# Designing a minibinder against the cell wall hydrolase SleB

The target was the cell wall hydrolase SleB: MIRNTWLAICLATILLMGPCPLWGQSQQAESAEVKAKVLEQSAASEGNATRPSPSDAITKPEAQAVDPSGENPLDDALTCLARTIYWEARGEEAAGIEAIANVVMNRLGHEGFPETICEVVKQGLEQGACQFSWWCDGLPDDAQEEEAYSAAKEIARKALNKQVQDRTGGALYFHRKDLTPQWAAEYVKTVVIGEHVFYKPEGGAAK

The starting minibinder was: MSLEEKIEEYEYVNEILIMLDDMGHALLLMSMDPGEKEKAQEGMKIVAKLYEKHYKRAKELKKMIEEELAKMA

All structures and outcomes described here were computed predictions, and none was confirmed by experiment.

Candidate 1. In the predictions, D21H appeared to compromise binding severely compared with the starting design, the first reference (the best design so far). Asp21, on the binder's first helix, had rested against target Pro181 and hydrogen-bonded to target Trp183. With histidine there, the binder could not be placed reliably. The bulkier ring may not have fitted where the small carboxylate sat, and the change was dropped.

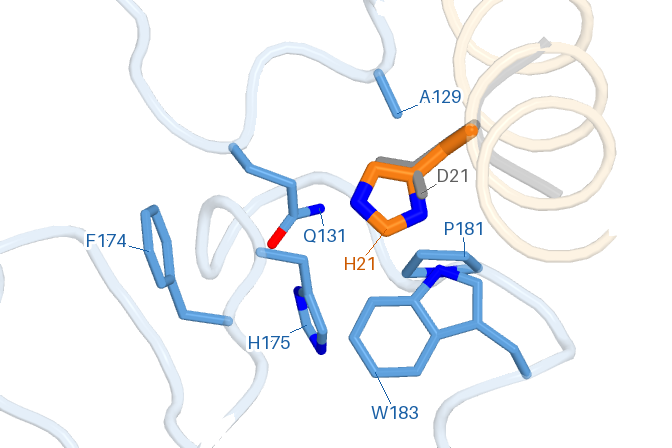
D21H laid onto the earlier design's pose, with the old side chain gray, the new one orange, and target residues including Pro181 and Trp183 blue. Each close-up shows one of several predicted models, with close polar atoms joined by dashes; the text follows the consensus of the predictions, so the two can differ.

Candidate 2. When H25L was introduced into the reference, predicted binding was greatly weakened. His25, one turn along the same helix, had touched target Tyr173, Trp183 and Tyr187 and hydrogen-bonded to Tyr187. The leucine candidate gave no trustworthy pose and was set aside. Leucine has neither a flat ring nor a polar group, so this aromatic patch probably needed more than hydrophobic bulk.

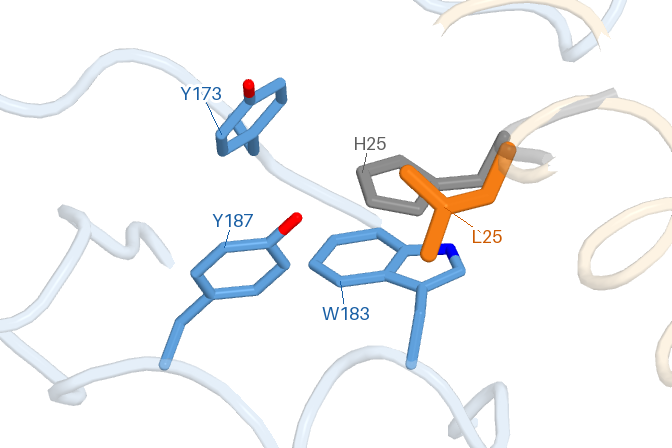
H25L laid onto the earlier design's pose, beside target Tyr173, Trp183 and Tyr187.

Candidate 3. Engineered into the reference, Y55L tightened predicted binding. Tyr55, on the binder's second helix, had lain against target Arg176 and hydrogen-bonded to it. Leucine kept the packing but lost the bond, and binder Lys59 came near the like-charged Arg176. These contacts did not explain the gain, although leucine may have suited the aliphatic stem of the arginine better. Y55L was carried forward.

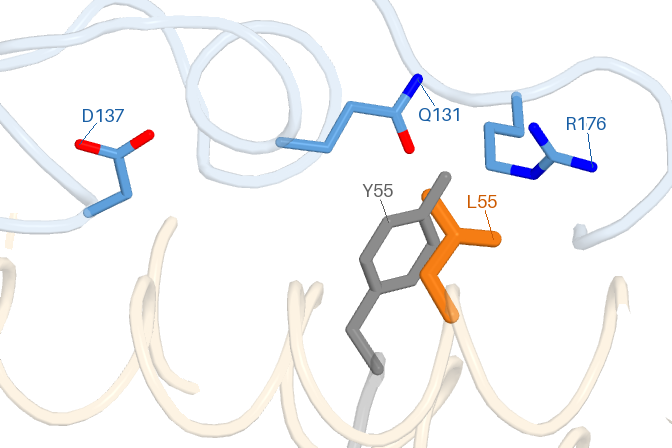
Y55L with target Gln131, Asp137 and Arg176.

Candidate 4. Computed assessment of M32F placed it far below the reference. Met32, late in the binder's first helix, had nestled against target Gly112 and Phe113. The candidate had no dependable pose, so its new contacts could not be read. A flexible methionine can perhaps follow this surface where a rigid ring cannot, and Met32 stayed.

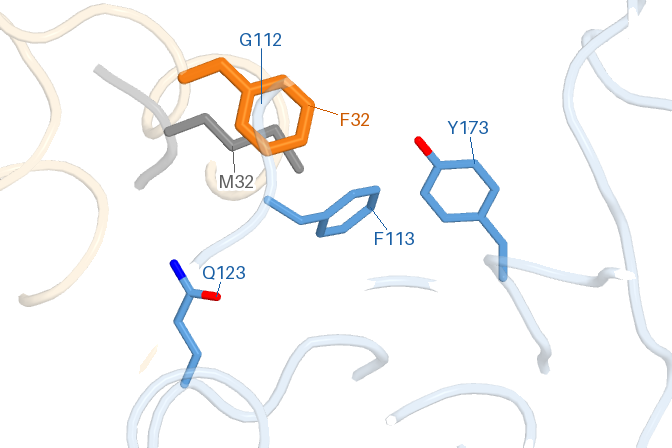
M32F with target Gly112, Phe113, Gln123 and Tyr173.

Candidate 5. As modelled, A48D appeared to damage binding badly. Ala48, on the binder's second helix, had only grazed target Cys130 and Cys136, yet with aspartate no convincing complex emerged. A plausible reason was the cost of putting a larger, charged group beside these uncharged residues, with limited access to water. The change was discarded.

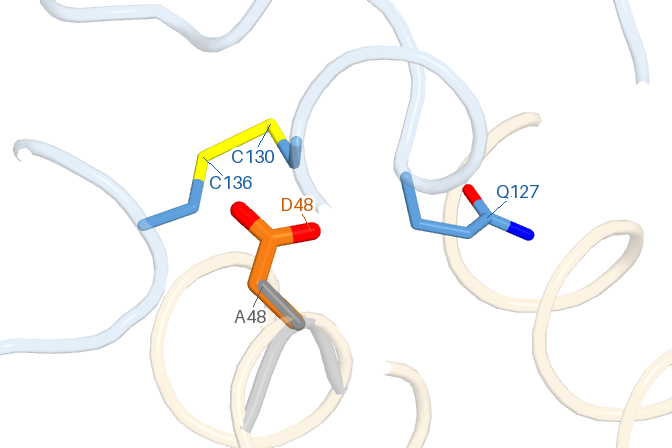
A48D laid onto the earlier design's pose, near target Gln127, Cys130 and Cys136.

Candidate 6. When E52Q was introduced into the reference, predicted binding improved. Glu52, on the binder's second helix, had made marginal contact with target Asp137, whereas Gln52 hydrogen-bonded to the backbone of target Gln127. Glutamine keeps the shape of glutamate but is neutral and can donate a hydrogen bond. Either the new bond or relief of repulsion from Asp137 could have helped. E52Q joined Y55L in the reference.

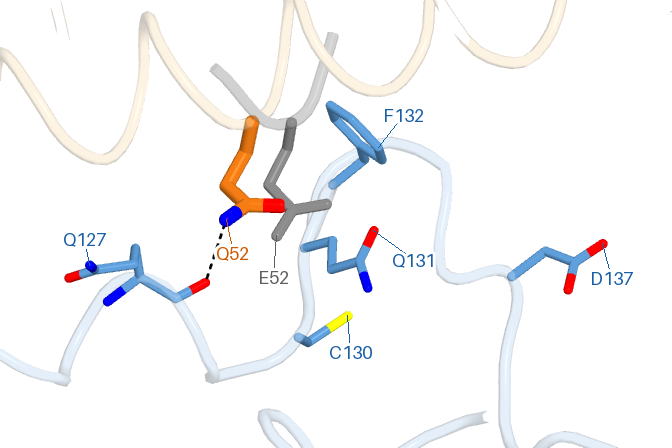
E52Q among target residues including Gln127, Cys130 and Asp137.

Candidate 7. Built into the reference, D21S loosened predicted binding. Like the aspartate, binder Ser21 touched target Pro181 and hydrogen-bonded to target Trp183. It also bonded to the backbone of target Gly128, a residue that binder Tyr51 now touched. The added contacts left the loss unexplained, though a carboxylate may be a stronger partner for the tryptophan NH than a hydroxyl is. Asp21 was retained.

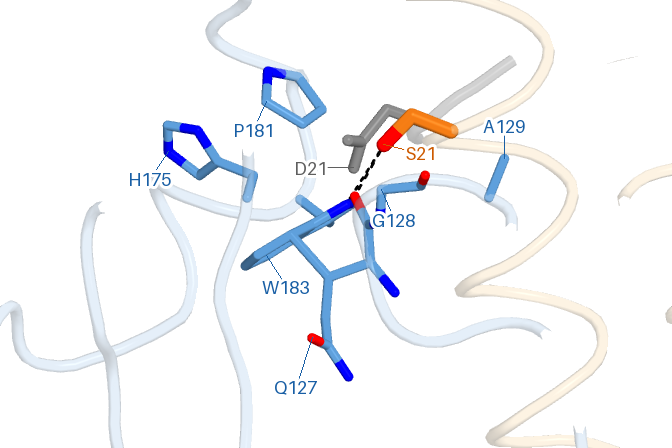
D21S among target residues including Gly128, Pro181 and Trp183.

Candidate 8. The prediction for N14Y put it below the reference. Asn14, on the binder's first helix, had leaned on target Leu179. Tyrosine kept that contact and added a hydrogen bond to the backbone of target Asp178, so the contacts offered no clear cause for the decline. The large ring may have been awkward to accommodate, and it was not kept.

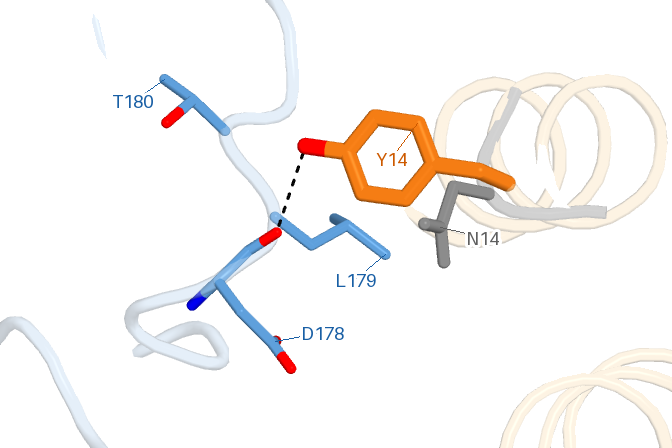
N14Y with target Asp178, Leu179 and Thr180.

Candidate 9. In the predictions, M44S/A58Y appeared to boost binding. On the binder's second helix, Met44 had packed against target Gln123, which Ser44 only brushed. Ala58 had lacked a steady partner, while Tyr58 reached target Asp178 and Leu179. Binder Ile18 also gained contact with target Thr180, and binder Lys62 formed a salt bridge with Asp178. Broader coverage of this target loop was a plausible cause, but neither change was tested alone. Both were carried forward.

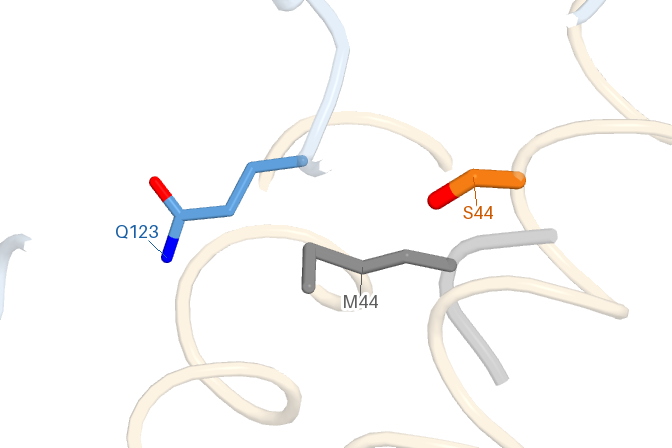
M44S beside target Gln123.

Candidate 10. When L55F was introduced into the reference, modelled binding weakened. Phenylalanine lay against target Arg176, as leucine had. Binder Gln52 gained contact with target Asp137, and binder Lys59 no longer sat close to Arg176, neither of which obviously accounted for the loss. Since leucine had also outperformed tyrosine, the position seemed to prefer a compact aliphatic side chain to a ring. Leu55 stayed.

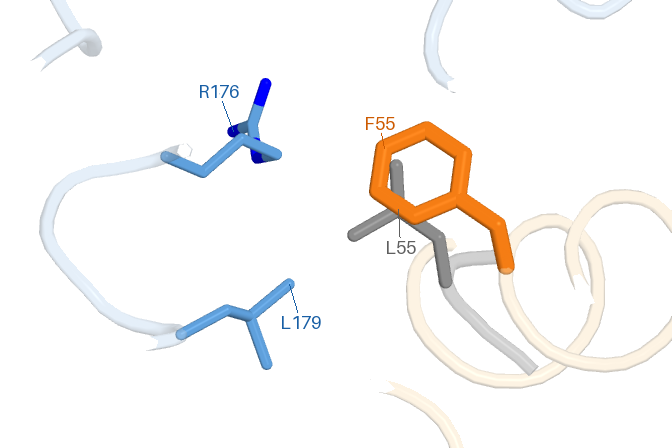
L55F with target Arg176 and Leu179.

Candidate 11. Engineered into the reference, Y58R roughly preserved predicted binding. Binder Arg58 kept the tyrosine's contact with target Leu179 and formed a salt bridge with target Asp178, but sat near the positive target Arg176. Binder Lys62 lost its own bridge to Asp178, binder Ile18 lost target Thr180, and binder Lys59 was no longer close to Arg176. Gains and losses may have cancelled, and Tyr58 remained.

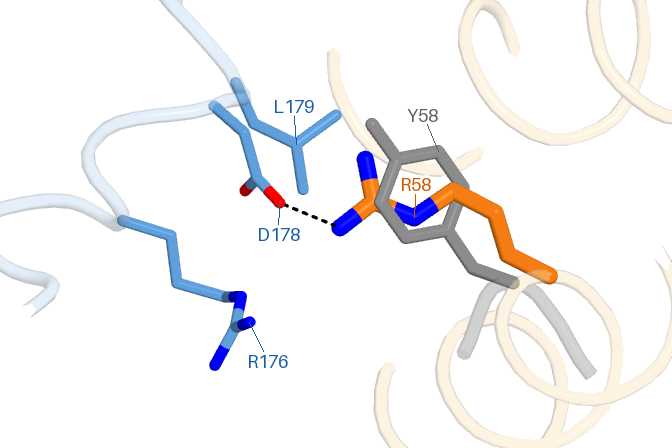
Y58R with target Arg176, Asp178 and Leu179.

Candidate 12. Computed assessment of A48G placed it about level with the reference. Binder Ala48 had lightly touched target Gly128, Cys130 and Trp135, and glycine kept only a faint contact with Cys130. The methyl group therefore seemed to contribute little, which suggested that the earlier trouble with aspartate came from added charge or size. The reference was unchanged.

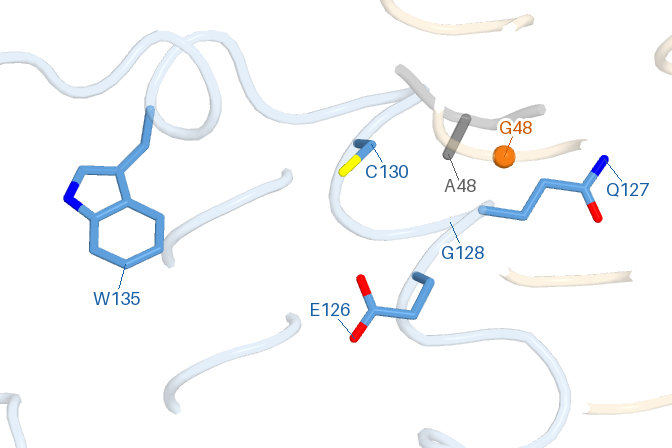
A48G among target residues including Gly128, Cys130 and Trp135.

Candidate 13. As modelled, L28V/S44T appeared to compromise binding. Leu28, on the binder's first helix, had spanned target Phe113, Gln123, Glu126 and Tyr173, whereas the shorter valine reached only Gln123. Binder Thr44 hydrogen-bonded to the backbone of Gln123, a residue that serine had just skimmed. The lost packing may have outweighed the new bond, although the two effects could not be separated. Neither change was kept.

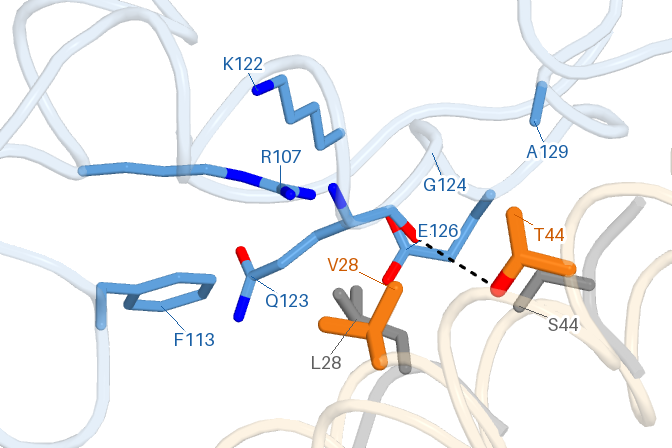
L28V/S44T among target residues including Phe113, Gln123 and Glu126.

Candidate 14. When Y51S was introduced into the reference, binding was predicted to weaken. Tyr51, on the binder's second helix, had rested on target Gln127, while serine made only a glancing contact with target Gly128. Binder Lys62 also came near the like-charged target Arg176. The tyrosine probably supplied reach and packing surface that serine could not, and it was retained.

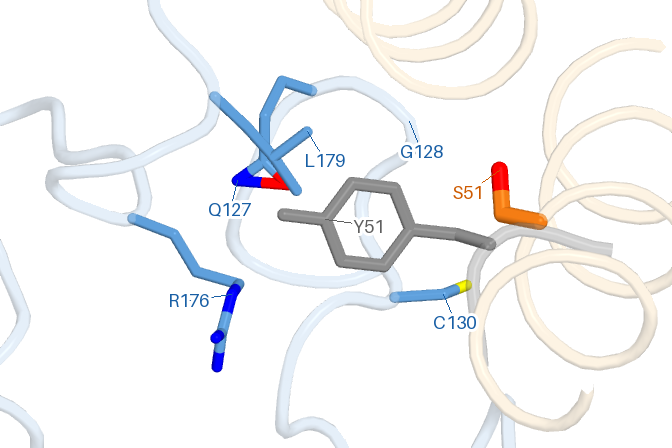
Y51S among target residues including Gln127, Gly128 and Arg176.

Candidate 15. Built into the reference, A48S/K49V left predicted binding essentially unchanged. In place of alanine's light contacts, binder Ser48 touched and hydrogen-bonded to target Glu126. Binder Lys49 had lain against target Asp137, but valine found no steady partner. The gain may have offset the loss, or both may have mattered little. The pair was not adopted.

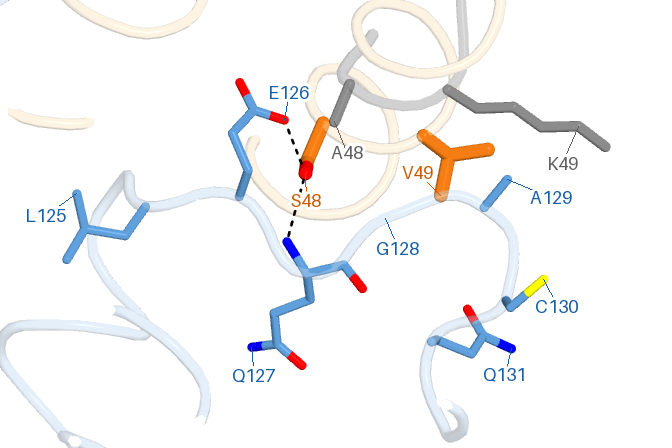
A48S/K49V among target residues including Glu126, Gly128 and Cys130.

Candidate 16. The prediction for L28F put it far below the reference. Binder Phe28 kept leucine's contacts with target Phe113, Gln123 and Tyr173 but lost Glu126. Further along the binder, Ser31 lost its hydrogen bond to target Gln123, Met32 its contact with target Phe113, and Lys37 its salt bridge with target Glu119. At the other end, binder Asn14 bonded to the backbone of target Asp178, and binder Lys62 neared target Arg176. The larger ring seemed to have tilted the binder, and Leu28 stayed.

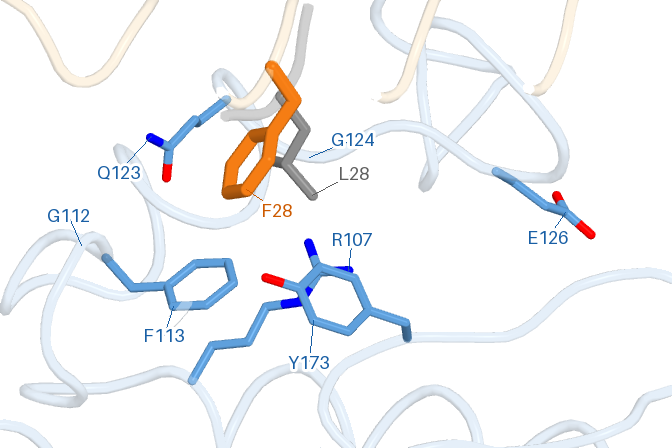
L28F among target residues including Phe113, Gln123, Glu126 and Tyr173.

Candidate 17. In the predictions, Q52L appeared to be neutral. In this reference, binder Gln52 sat against target Cys130 and no longer showed its earlier backbone hydrogen bond, while leucine only grazed target Gln127. The tolerance of a nonpolar residue suggested that E52Q had helped mainly by removing a negative charge. Gln52 was kept.

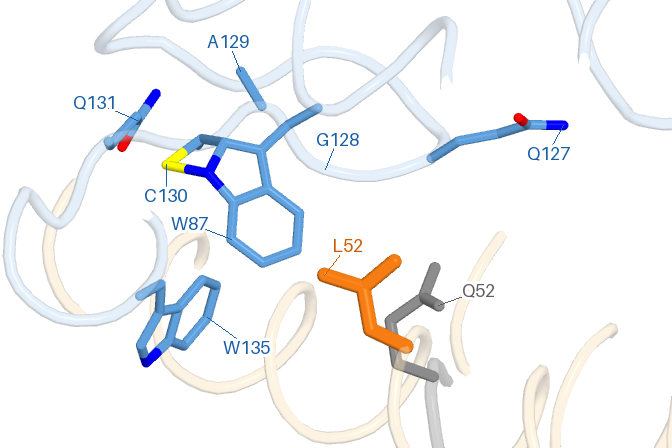
Q52L among target residues including Gln127, Cys130 and Trp135.

The best design overall was candidate 9, which carried M44S/E52Q/Y55L/A58Y. It was predicted to bind far better than the starting design, and its interface was modelled with confidence.

Its sequence was: MSLEEKIEEYEYVNEILIMLDDMGHALLLMSMDPGEKEKAQEGSKIVAKLYQKHLKRYKELKKMIEEELAKMA

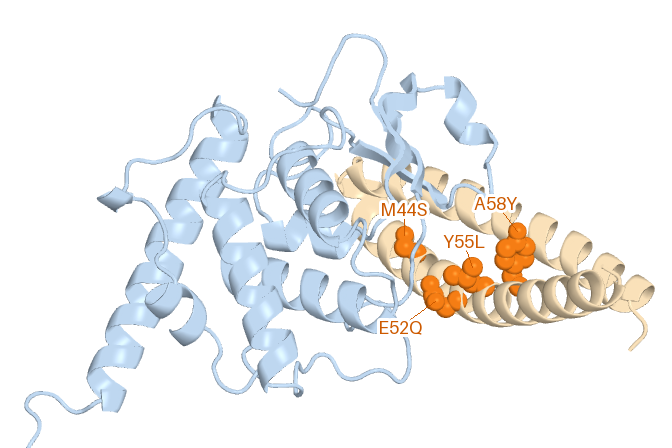
The whole final complex, with the target pale blue, the binder pale orange, and the side chains that differ from the start as orange spheres.

Against SleB, the predictions favored a first helix with closely matched side chains. The binder did best with aspartate at 21 against target Pro181 and Trp183, and histidine at 25 against target Tyr173, Trp183 and Tyr187. A medium-sized leucine at 28 and a flexible methionine at 32 suited the surface around target Phe113. Binder Asp22, which bonded to the backbone of target Gln182 and Trp183, was never varied, nor were binder Leu17 and Ile18 against target Leu179.

On the binder's second helix, the predictions favored a small, uncharged residue at 48, tyrosine at 51 against target Gln127, a neutral side chain at 52, and leucine at 55 against target Arg176. Alongside serine at 44, they favored a residue at 58 long enough to reach target Asp178 and Leu179, with tyrosine and arginine doing about equally well.

The predictions argued against phenylalanine at binder positions 28, 32 and 55, tyrosine at 14 and 55, negative charge at 48 and 52, and the replacements tried for Asp21, His25 and Tyr51. An extra hydrogen bond was a poor guide by itself, since several candidates gained one and were still predicted to bind less well.